The surface covered by this binder ran across several helices and loops of a bacterial type-4 uracil-DNA glycosylase, a repair enzyme that removes uracil from DNA. On one side lay a hydrophobic strip of leucine, isoleucine, methionine and tryptophan, bordered by lysines and arginines. From there the site continued over more polar ground to a small patch of proline, valine and alanine. The binder, a 70-residue miniprotein, spanned it with three helices and their adjoining loops.

Target sequence: MPAAALEEMEEMKGVPPSASSAADELERFREEICDCTRCELGQTRQQFVFGTGHPEAGIMFIGEAPGADEDRQGEPFVGAAGQLLTKIIEAMGMSREEVFICNVLKCRPPNNRDPQPGEVAECEPYLKRQIEIVRPKIICTLGRIAAQVLLKSSESMGRMRGRLHEYEGIPVICTYHPAALLRNASWKRPTWEDMKWLRREYDGVEL

Starting binder sequence: QLSSGELFTPEQDRRNYAAMLQAIADSYRSGPYGPEQRALDEAYANEDEPPENGMSTYDRIREVLRRRRQ

A model of the two together, with the target as the first chain:
Amino acid sequence: MPAAALEEMEEMKGVPPSASSAADELERFREEICDCTRCELGQTRQQFVFGTGHPEAGIMFIGEAPGADEDRQGEPFVGAAGQLLTKIIEAMGMSREEVFICNVLKCRPPNNRDPQPGEVAECEPYLKRQIEIVRPKIICTLGRIAAQVLLKSSESMGRMRGRLHEYEGIPVICTYHPAALLRNASWKRPTWEDMKWLRREYDGVEL
Amino acid sequence: QLSSGELFTPEQDRRNYAAMLQAIADSYRSGPYGPEQRALDEAYANEDEPPENGMSTYDRIREVLRRRRQ
């Protein structure tokens, strides 16, 4: 996280929120970081992809990084895999507008390569802050890299799935990235079961 | 009819899962298959495999952070 943005956020904590809400705080944070160049991806991205959705969402989906379509549009999960995620959310009985969707990285790696450790190290503090602002009731990580980063885990996706994890008091369910479903038929049913499980856990938390 | 703890009836589950499968099929048809799609396929081919060289993505990130503190 840029030091100047961090200092500004700390100064703002001493001022009572006016009509402020998670929405106002999230927008201020986006404005503070949207020009980030802390890693080399800031030199190559077309647009900073902060995240989108309800600022007080009960479910937060966290993927890995923007792809080409996301980079062009400045929105997470709007390409083929993202449209699939939208359909999965709808099949769960929810809408994309009810949840919050983001990635570990806010900038596209060139050629959609895997994120490099240095890139994640620079960008991950932004994810931590987003979680603090949104305060979801439950998190769903999409793909192995998002899960490993958030949970500080070295396990494969097959080992992380099927167990309820925790990030700073917030339950976490791990599932396959929607892009993986385009290629691997054996992961389609397990992912659907994970999404139903996510919804059941969310409904239970809302009590 | 829902049993205790189930989100969907068997019929609803079949329909909703079929909708997910249709969305997957539509994704293959909606855009050109090219370098980006190949890169995505390669990136997610190994989701269930153990980390290469014994280091996970997170382990590699922690090592970067440790070096920067020094």

Every structure and outcome here came from computed models of the complex and an assessment of their interfaces, with nothing measured. Each variant was built from the best design so far and compared with it.

## Variant 1: E47R and D48P

The paired edits E47R and D48P were disfavored by the calculation and were dropped. Both positions sat in the loop after the binder's second helix. E47 had hydrogen-bonded to the backbone of target R144 and M157, while D48 had bonded to the backbone of target G158 and to Y176 and W187.

The variant could not be placed reliably on the target, so its new contacts were unknown. Reversing one charge and replacing the other with a rigid proline probably disrupted this polar network, though neither edit could be blamed alone.

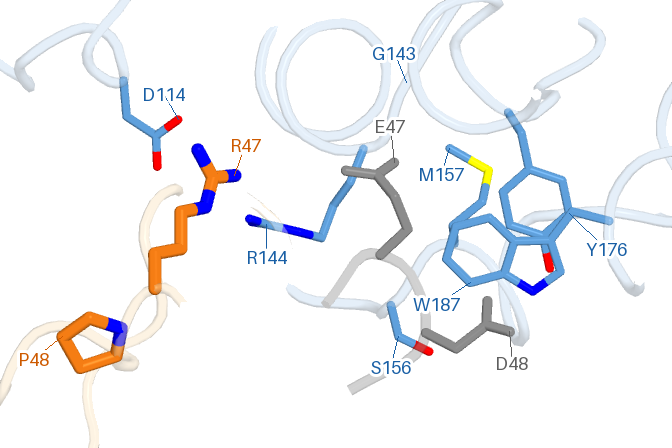
E47R and D48P laid onto the earlier design's pose, with old side chains in gray, new ones in orange, and target residues including R144, M157, Y176 and W187 in blue. The close-ups each come from a single predicted structure, whose polar contacts are dashed; the text follows the consensus of the predictions, so the two can differ.

## Variant 2: N46Y

N46Y, in the second helix, left the prediction about the same and was not kept. The asparagine had made no consistent contact with the target, and the tyrosine only grazed target R144. Elsewhere, binder E47 gained packing against target G143, and binder Y58 against target S153. The added ring apparently found too little surface to bury itself against.

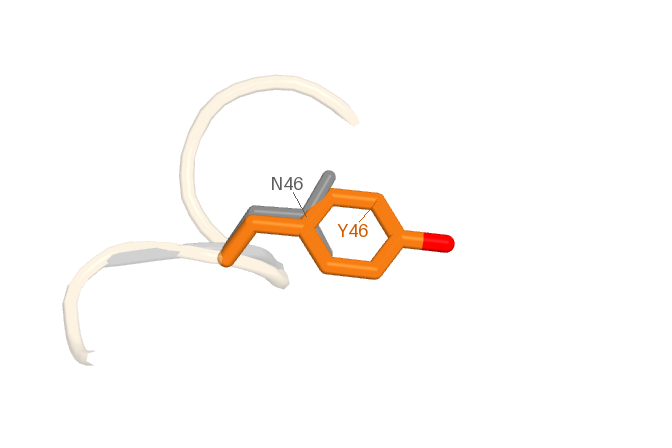
N46Y, with no target residue near enough to be drawn.

## Variant 3: S27I

S27I brought a predicted gain and was carried forward. From the first helix, the serine had only brushed target A80, L84 and L182. Isoleucine rested against all of them, and against Q83 as well.

A larger, nonpolar side chain suits such a mostly hydrophobic patch, and filling it was the likely source of the gain. There were distant changes too: binder S56 and D59 gained hydrogen bonds to target S154, while binder E36 and L40 stopped packing against target N112.

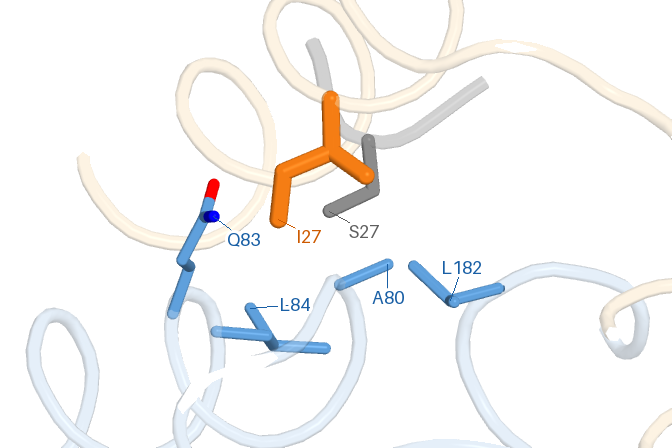
S27I beside target A80, Q83, L84 and L182.

## Variant 4: D41A

The calculation favored D41A, which joined S27I in the best design so far. This aspartate in the second helix had lain against target R183 and formed a salt bridge with it. Alanine kept the packing and gave up the charge pair.

That local change did not explain the gain. Exposed salt bridges are often worth little, and alanine suits a helix better than aspartate does, so the binder may have settled more comfortably. Binder P32, Y33 and E36 picked up contacts with target Q83, L182 and N112, respectively, although binder Y44 and E47 lost some of theirs.

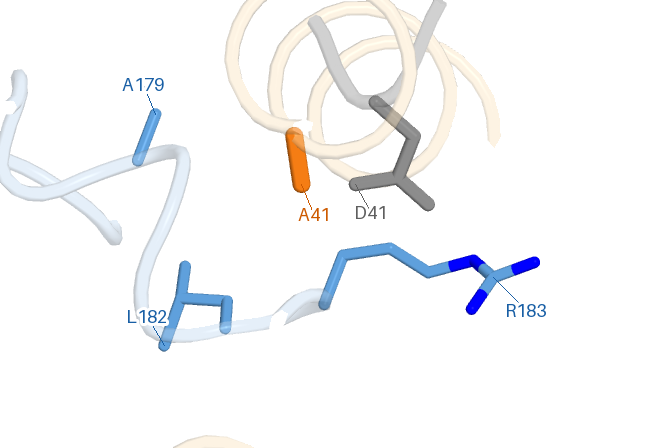
D41A with target A179, L182 and R183.

## Variant 5: P32A

P32A was a predicted gain, and it too was retained. In the loop after the first helix, the proline had leaned on target Q83, whereas alanine made only glancing contact with target A80 and Q83. The contacts therefore offered no clear reason for the improvement. One possibility is that removing proline's restriction on the backbone let the loop take a more suitable shape.

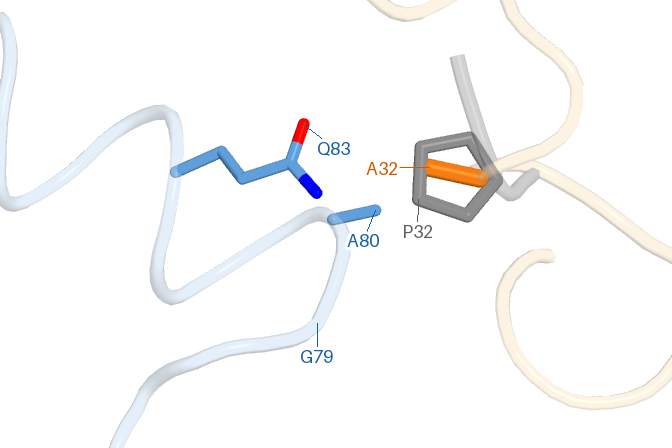
P32A near target G79, A80 and Q83.

## Variant 6: F8Y

F8Y produced a large predicted loss and was discarded. The phenylalanine, in the binder's N-terminal loop, had nestled against target M92, W192 and K196. Tyrosine merely skimmed target K196, R199 and R200. The whole binder shifted, with L7 losing target K196 and Y33 losing target L182.

Tyrosine differs from phenylalanine only by a hydroxyl, but that group needs both room and a hydrogen-bonding partner. This largely nonpolar site may have offered neither.

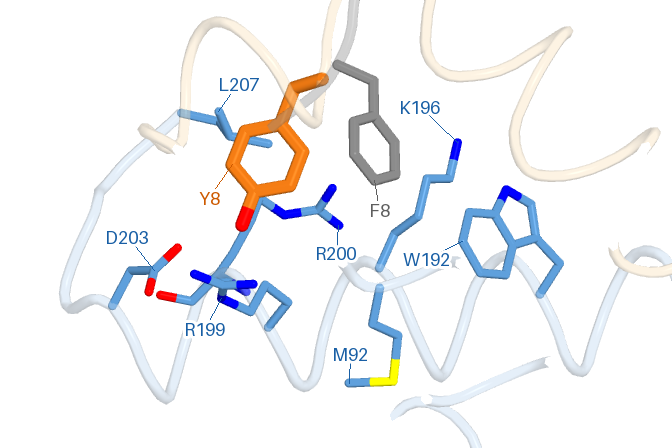
F8Y among target residues including M92, W192, K196, R199 and R200.

## Variant 7: S56L

The calculation disfavored S56L, so serine stayed. Located just before the third helix, it had touched target S154, while leucine found no lasting contact. The binder moved on the target, and its Y33 lost a hydrogen bond to the backbone of target L182. Binder E36 also lost its polar links to target R108 and N112. A bulky hydrophobic group was plausibly a poor neighbor for the small, polar serine in the target's loop.

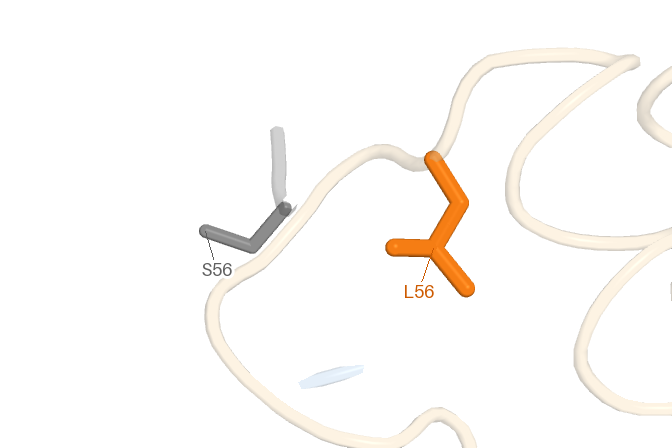
S56L, with the old binder laid onto the new pose and no target residue close enough to be drawn.

## Variant 8: D48Y and V64N

Together, D48Y and V64N were strongly disfavored by the calculation, and neither was kept. In the best design so far, D48 had hydrogen-bonded to the backbone of target M157 and G158, and V64, in the third helix, had rested on target P117. Neither replacement held a stable contact, and the binder changed position.

Each edit had a plausible cost. Tyrosine cannot reproduce a compact carboxylate's grip on backbone amides, and asparagine is a polar substitute for valine against a proline ring. Their shares of the loss could not be separated.

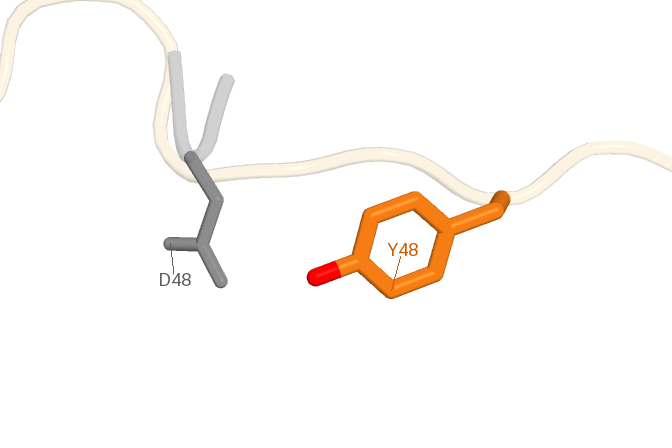
D48Y, with the old binder laid onto the new pose and no target residue within drawing distance.

## Variant 9: L7Q

A large predicted loss followed L7Q, and the leucine was retained. From the N-terminal loop, it had lain against target K196 and R199, whose long carbon stems can support hydrophobic packing despite their charged tips. Glutamine made no persistent contact. The binder shifted, and its Y17 and Y33 lost hydrogen bonds to the backbone of target R189 and L182, respectively. This suggested that a nonpolar residue here helped seat this end of the binder.

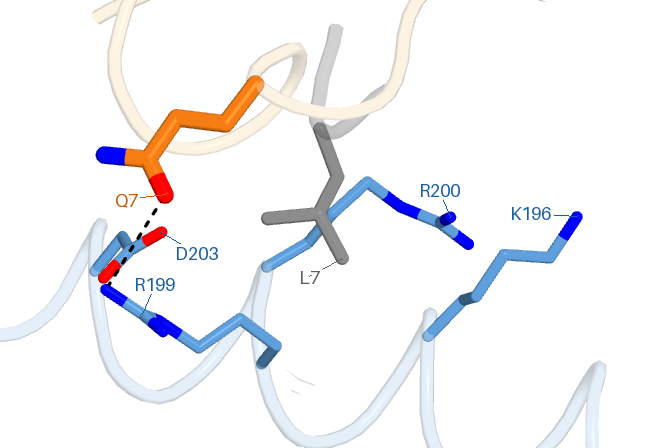
L7Q alongside target K196, R199, R200 and D203.

## Variant 10: Y28E

Y28E made little difference to the calculation and was not adopted. The tyrosine, in the first helix, had packed against target L182 and hydrogen-bonded to its backbone. Glutamate scarcely reached that residue. Binder I24 also lost contact with target L182, while binder Y33 gained contact with target A80. However useful the tyrosine's interactions looked in the model, they appeared to be dispensable.

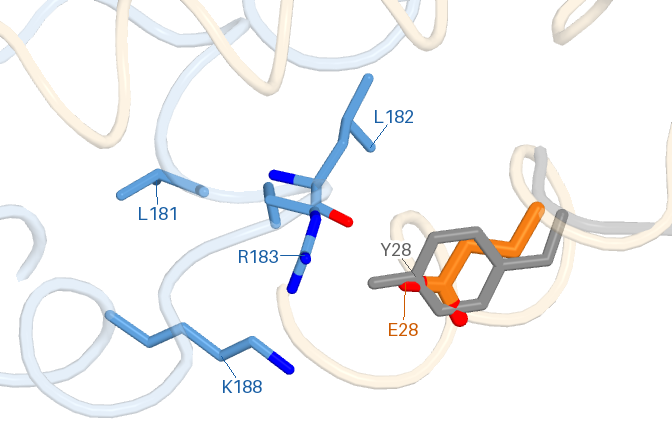
Y28E with target L181, L182, R183 and K188.

## Variant 11: F8M and L65Y

The combination of F8M and L65Y came out about even, leaving the best design so far unchanged. Methionine preserved packing against target W192 and K196 but not M92. In the third helix, tyrosine met target A121 just as leucine had. Binder G5 gained a backbone hydrogen bond to target D203, while binder L7 lost its contacts with target K196 and R199.

A flexible, nonpolar methionine seemed to fit position 8 better than tyrosine had, although the paired edits could have offset each other. The result also suggested that losing L7's packing was not the whole explanation for L7Q.

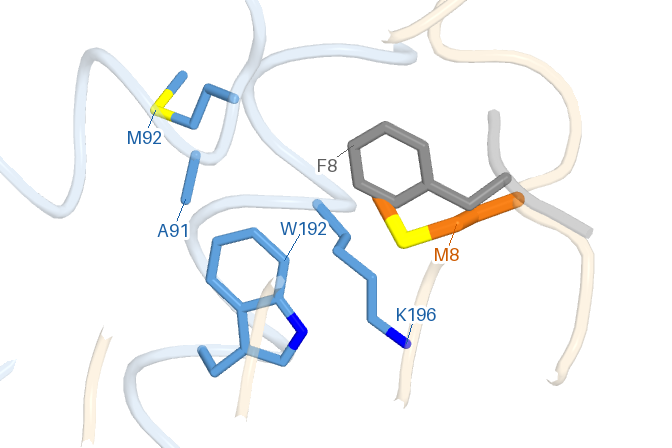
F8M beside target A91, M92, W192 and K196.

## Variant 12: Y28R and S56N

Y28R with S56N was favored by the calculation, and both edits were carried forward. Arginine kept the tyrosine's packing and hydrogen bond at target L182, despite bringing its positive charge close to target R183. Asparagine kept the contact with target S154 and added a hydrogen bond to its backbone.

That bond offered an attractive explanation, since an amide can engage a backbone in a way that leucine's side chain cannot. However, neither edit was tested alone, and binder Y33 and E36 lost hydrogen bonds elsewhere, so the gain belonged to the pair.

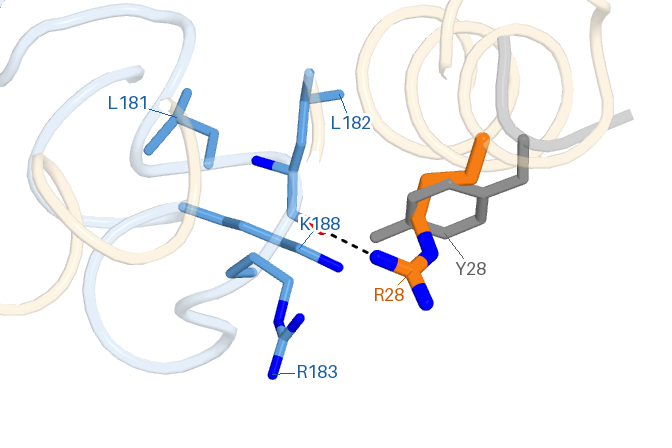
Y28R near target L181, L182, R183 and K188.

## Variant 13: Y33F

With Y33F, the prediction was essentially unchanged, and tyrosine stayed. Either ring, in the loop after the first helix, lay against target L182, and binder D48 gained a contact with target S156. The tyrosine's hydrogen bond to the target backbone had already disappeared in the previous variant, which may be why removing its hydroxyl cost so little.

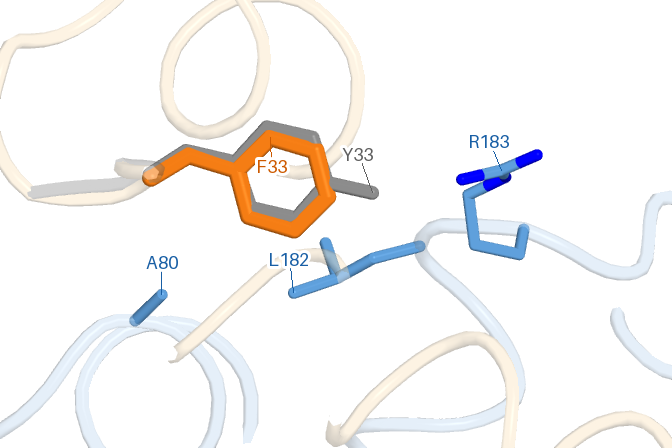
Y33F with target A80, L182 and R183.

## Variant 14: Y58E

The calculation neither favored nor disfavored Y58E, which was set aside. This tyrosine in the third helix had rested against target K152. Glutamate might have paired with that lysine, but it formed no regular contact. Binder N56 lost its hydrogen bond to target S154, and binder R60 and I61 came away from target P117. Tolerance of these losses hinted at a forgiving region, and cautioned against crediting the earlier gain to N56's bond alone.

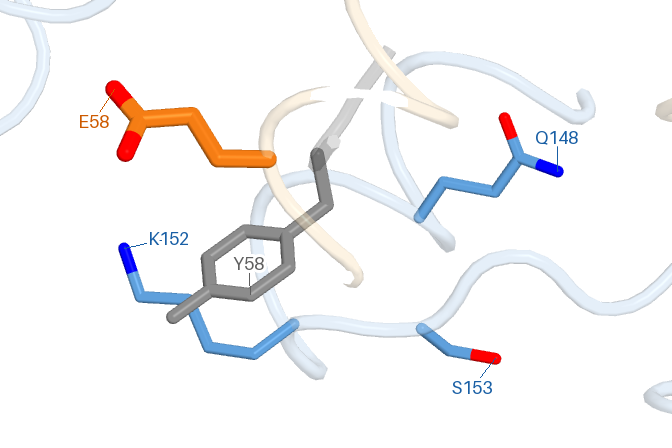
Y58E alongside target Q148, K152 and S153.

## Variant 15: S3T and V64I

S3T and V64I together gave no clear predicted change and were not retained. Near the binder's N-terminus, neither serine nor threonine engaged the target consistently. Isoleucine at position 64 kept valine's contact with target P117 and extended to G118. The extra carbon was accommodated, but a little more contact brought no evident benefit.

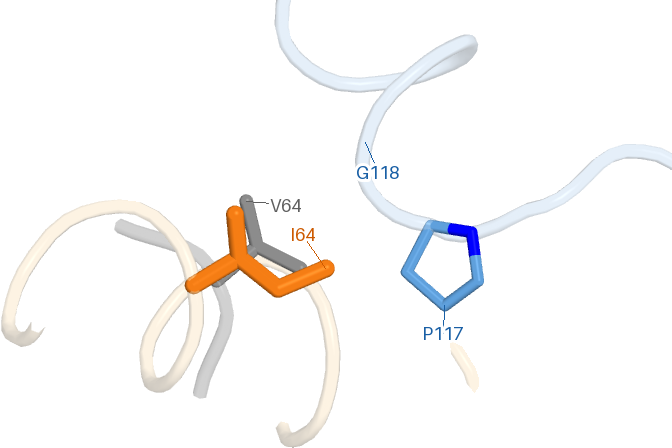
V64I next to target P117 and G118.

## The overall best design

Variant 12 was the best overall, carrying S27I, Y28R, P32A, D41A and S56N. It represented a large predicted gain over the start, and its interface was modelled with confidence.

Final binder sequence: QLSSGELFTPEQDRRNYAAMLQAIADIRRSGAYGPEQRALAEAYANEDEPPENGMNTYDRIREVLRRRRQ

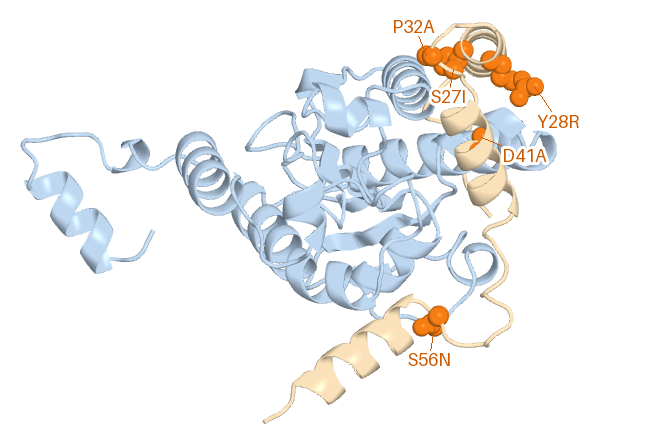
The whole final complex, with the target in pale blue, the binder in pale orange, and side chains that differ from the start as orange spheres.

## What this target wants from a binder

The predictions favored nonpolar side chains along the target's hydrophobic strip. Binder L7 and F8 held the end around target W192 and K196, M20 and I24 continued along it, and I27 filled the patch by target L84 and L182. Glutamine at position 7 and tyrosine at position 8 were the clearest single edits to avoid. Binder D13, Y17 and Y44 also made polar and packing contacts in the models, but were never varied.

In the binder's later loop, the predictions favored polar groups able to meet the target's backbone: acidic E47 and D48 by target R144, M157 and G158, and serine or asparagine over leucine at position 56. Both variants that replaced D48 fared worse, though each carried another edit.

Alanine was preferred at binder positions 32 and 41, even at the cost of a contact, and arginine at 28 was favored together with asparagine at 56. Positions 28, 33 and 58 tolerated the single edits tried. Against target P117, position 64 accepted valine or isoleucine, making a nonpolar side chain the better-supported choice there.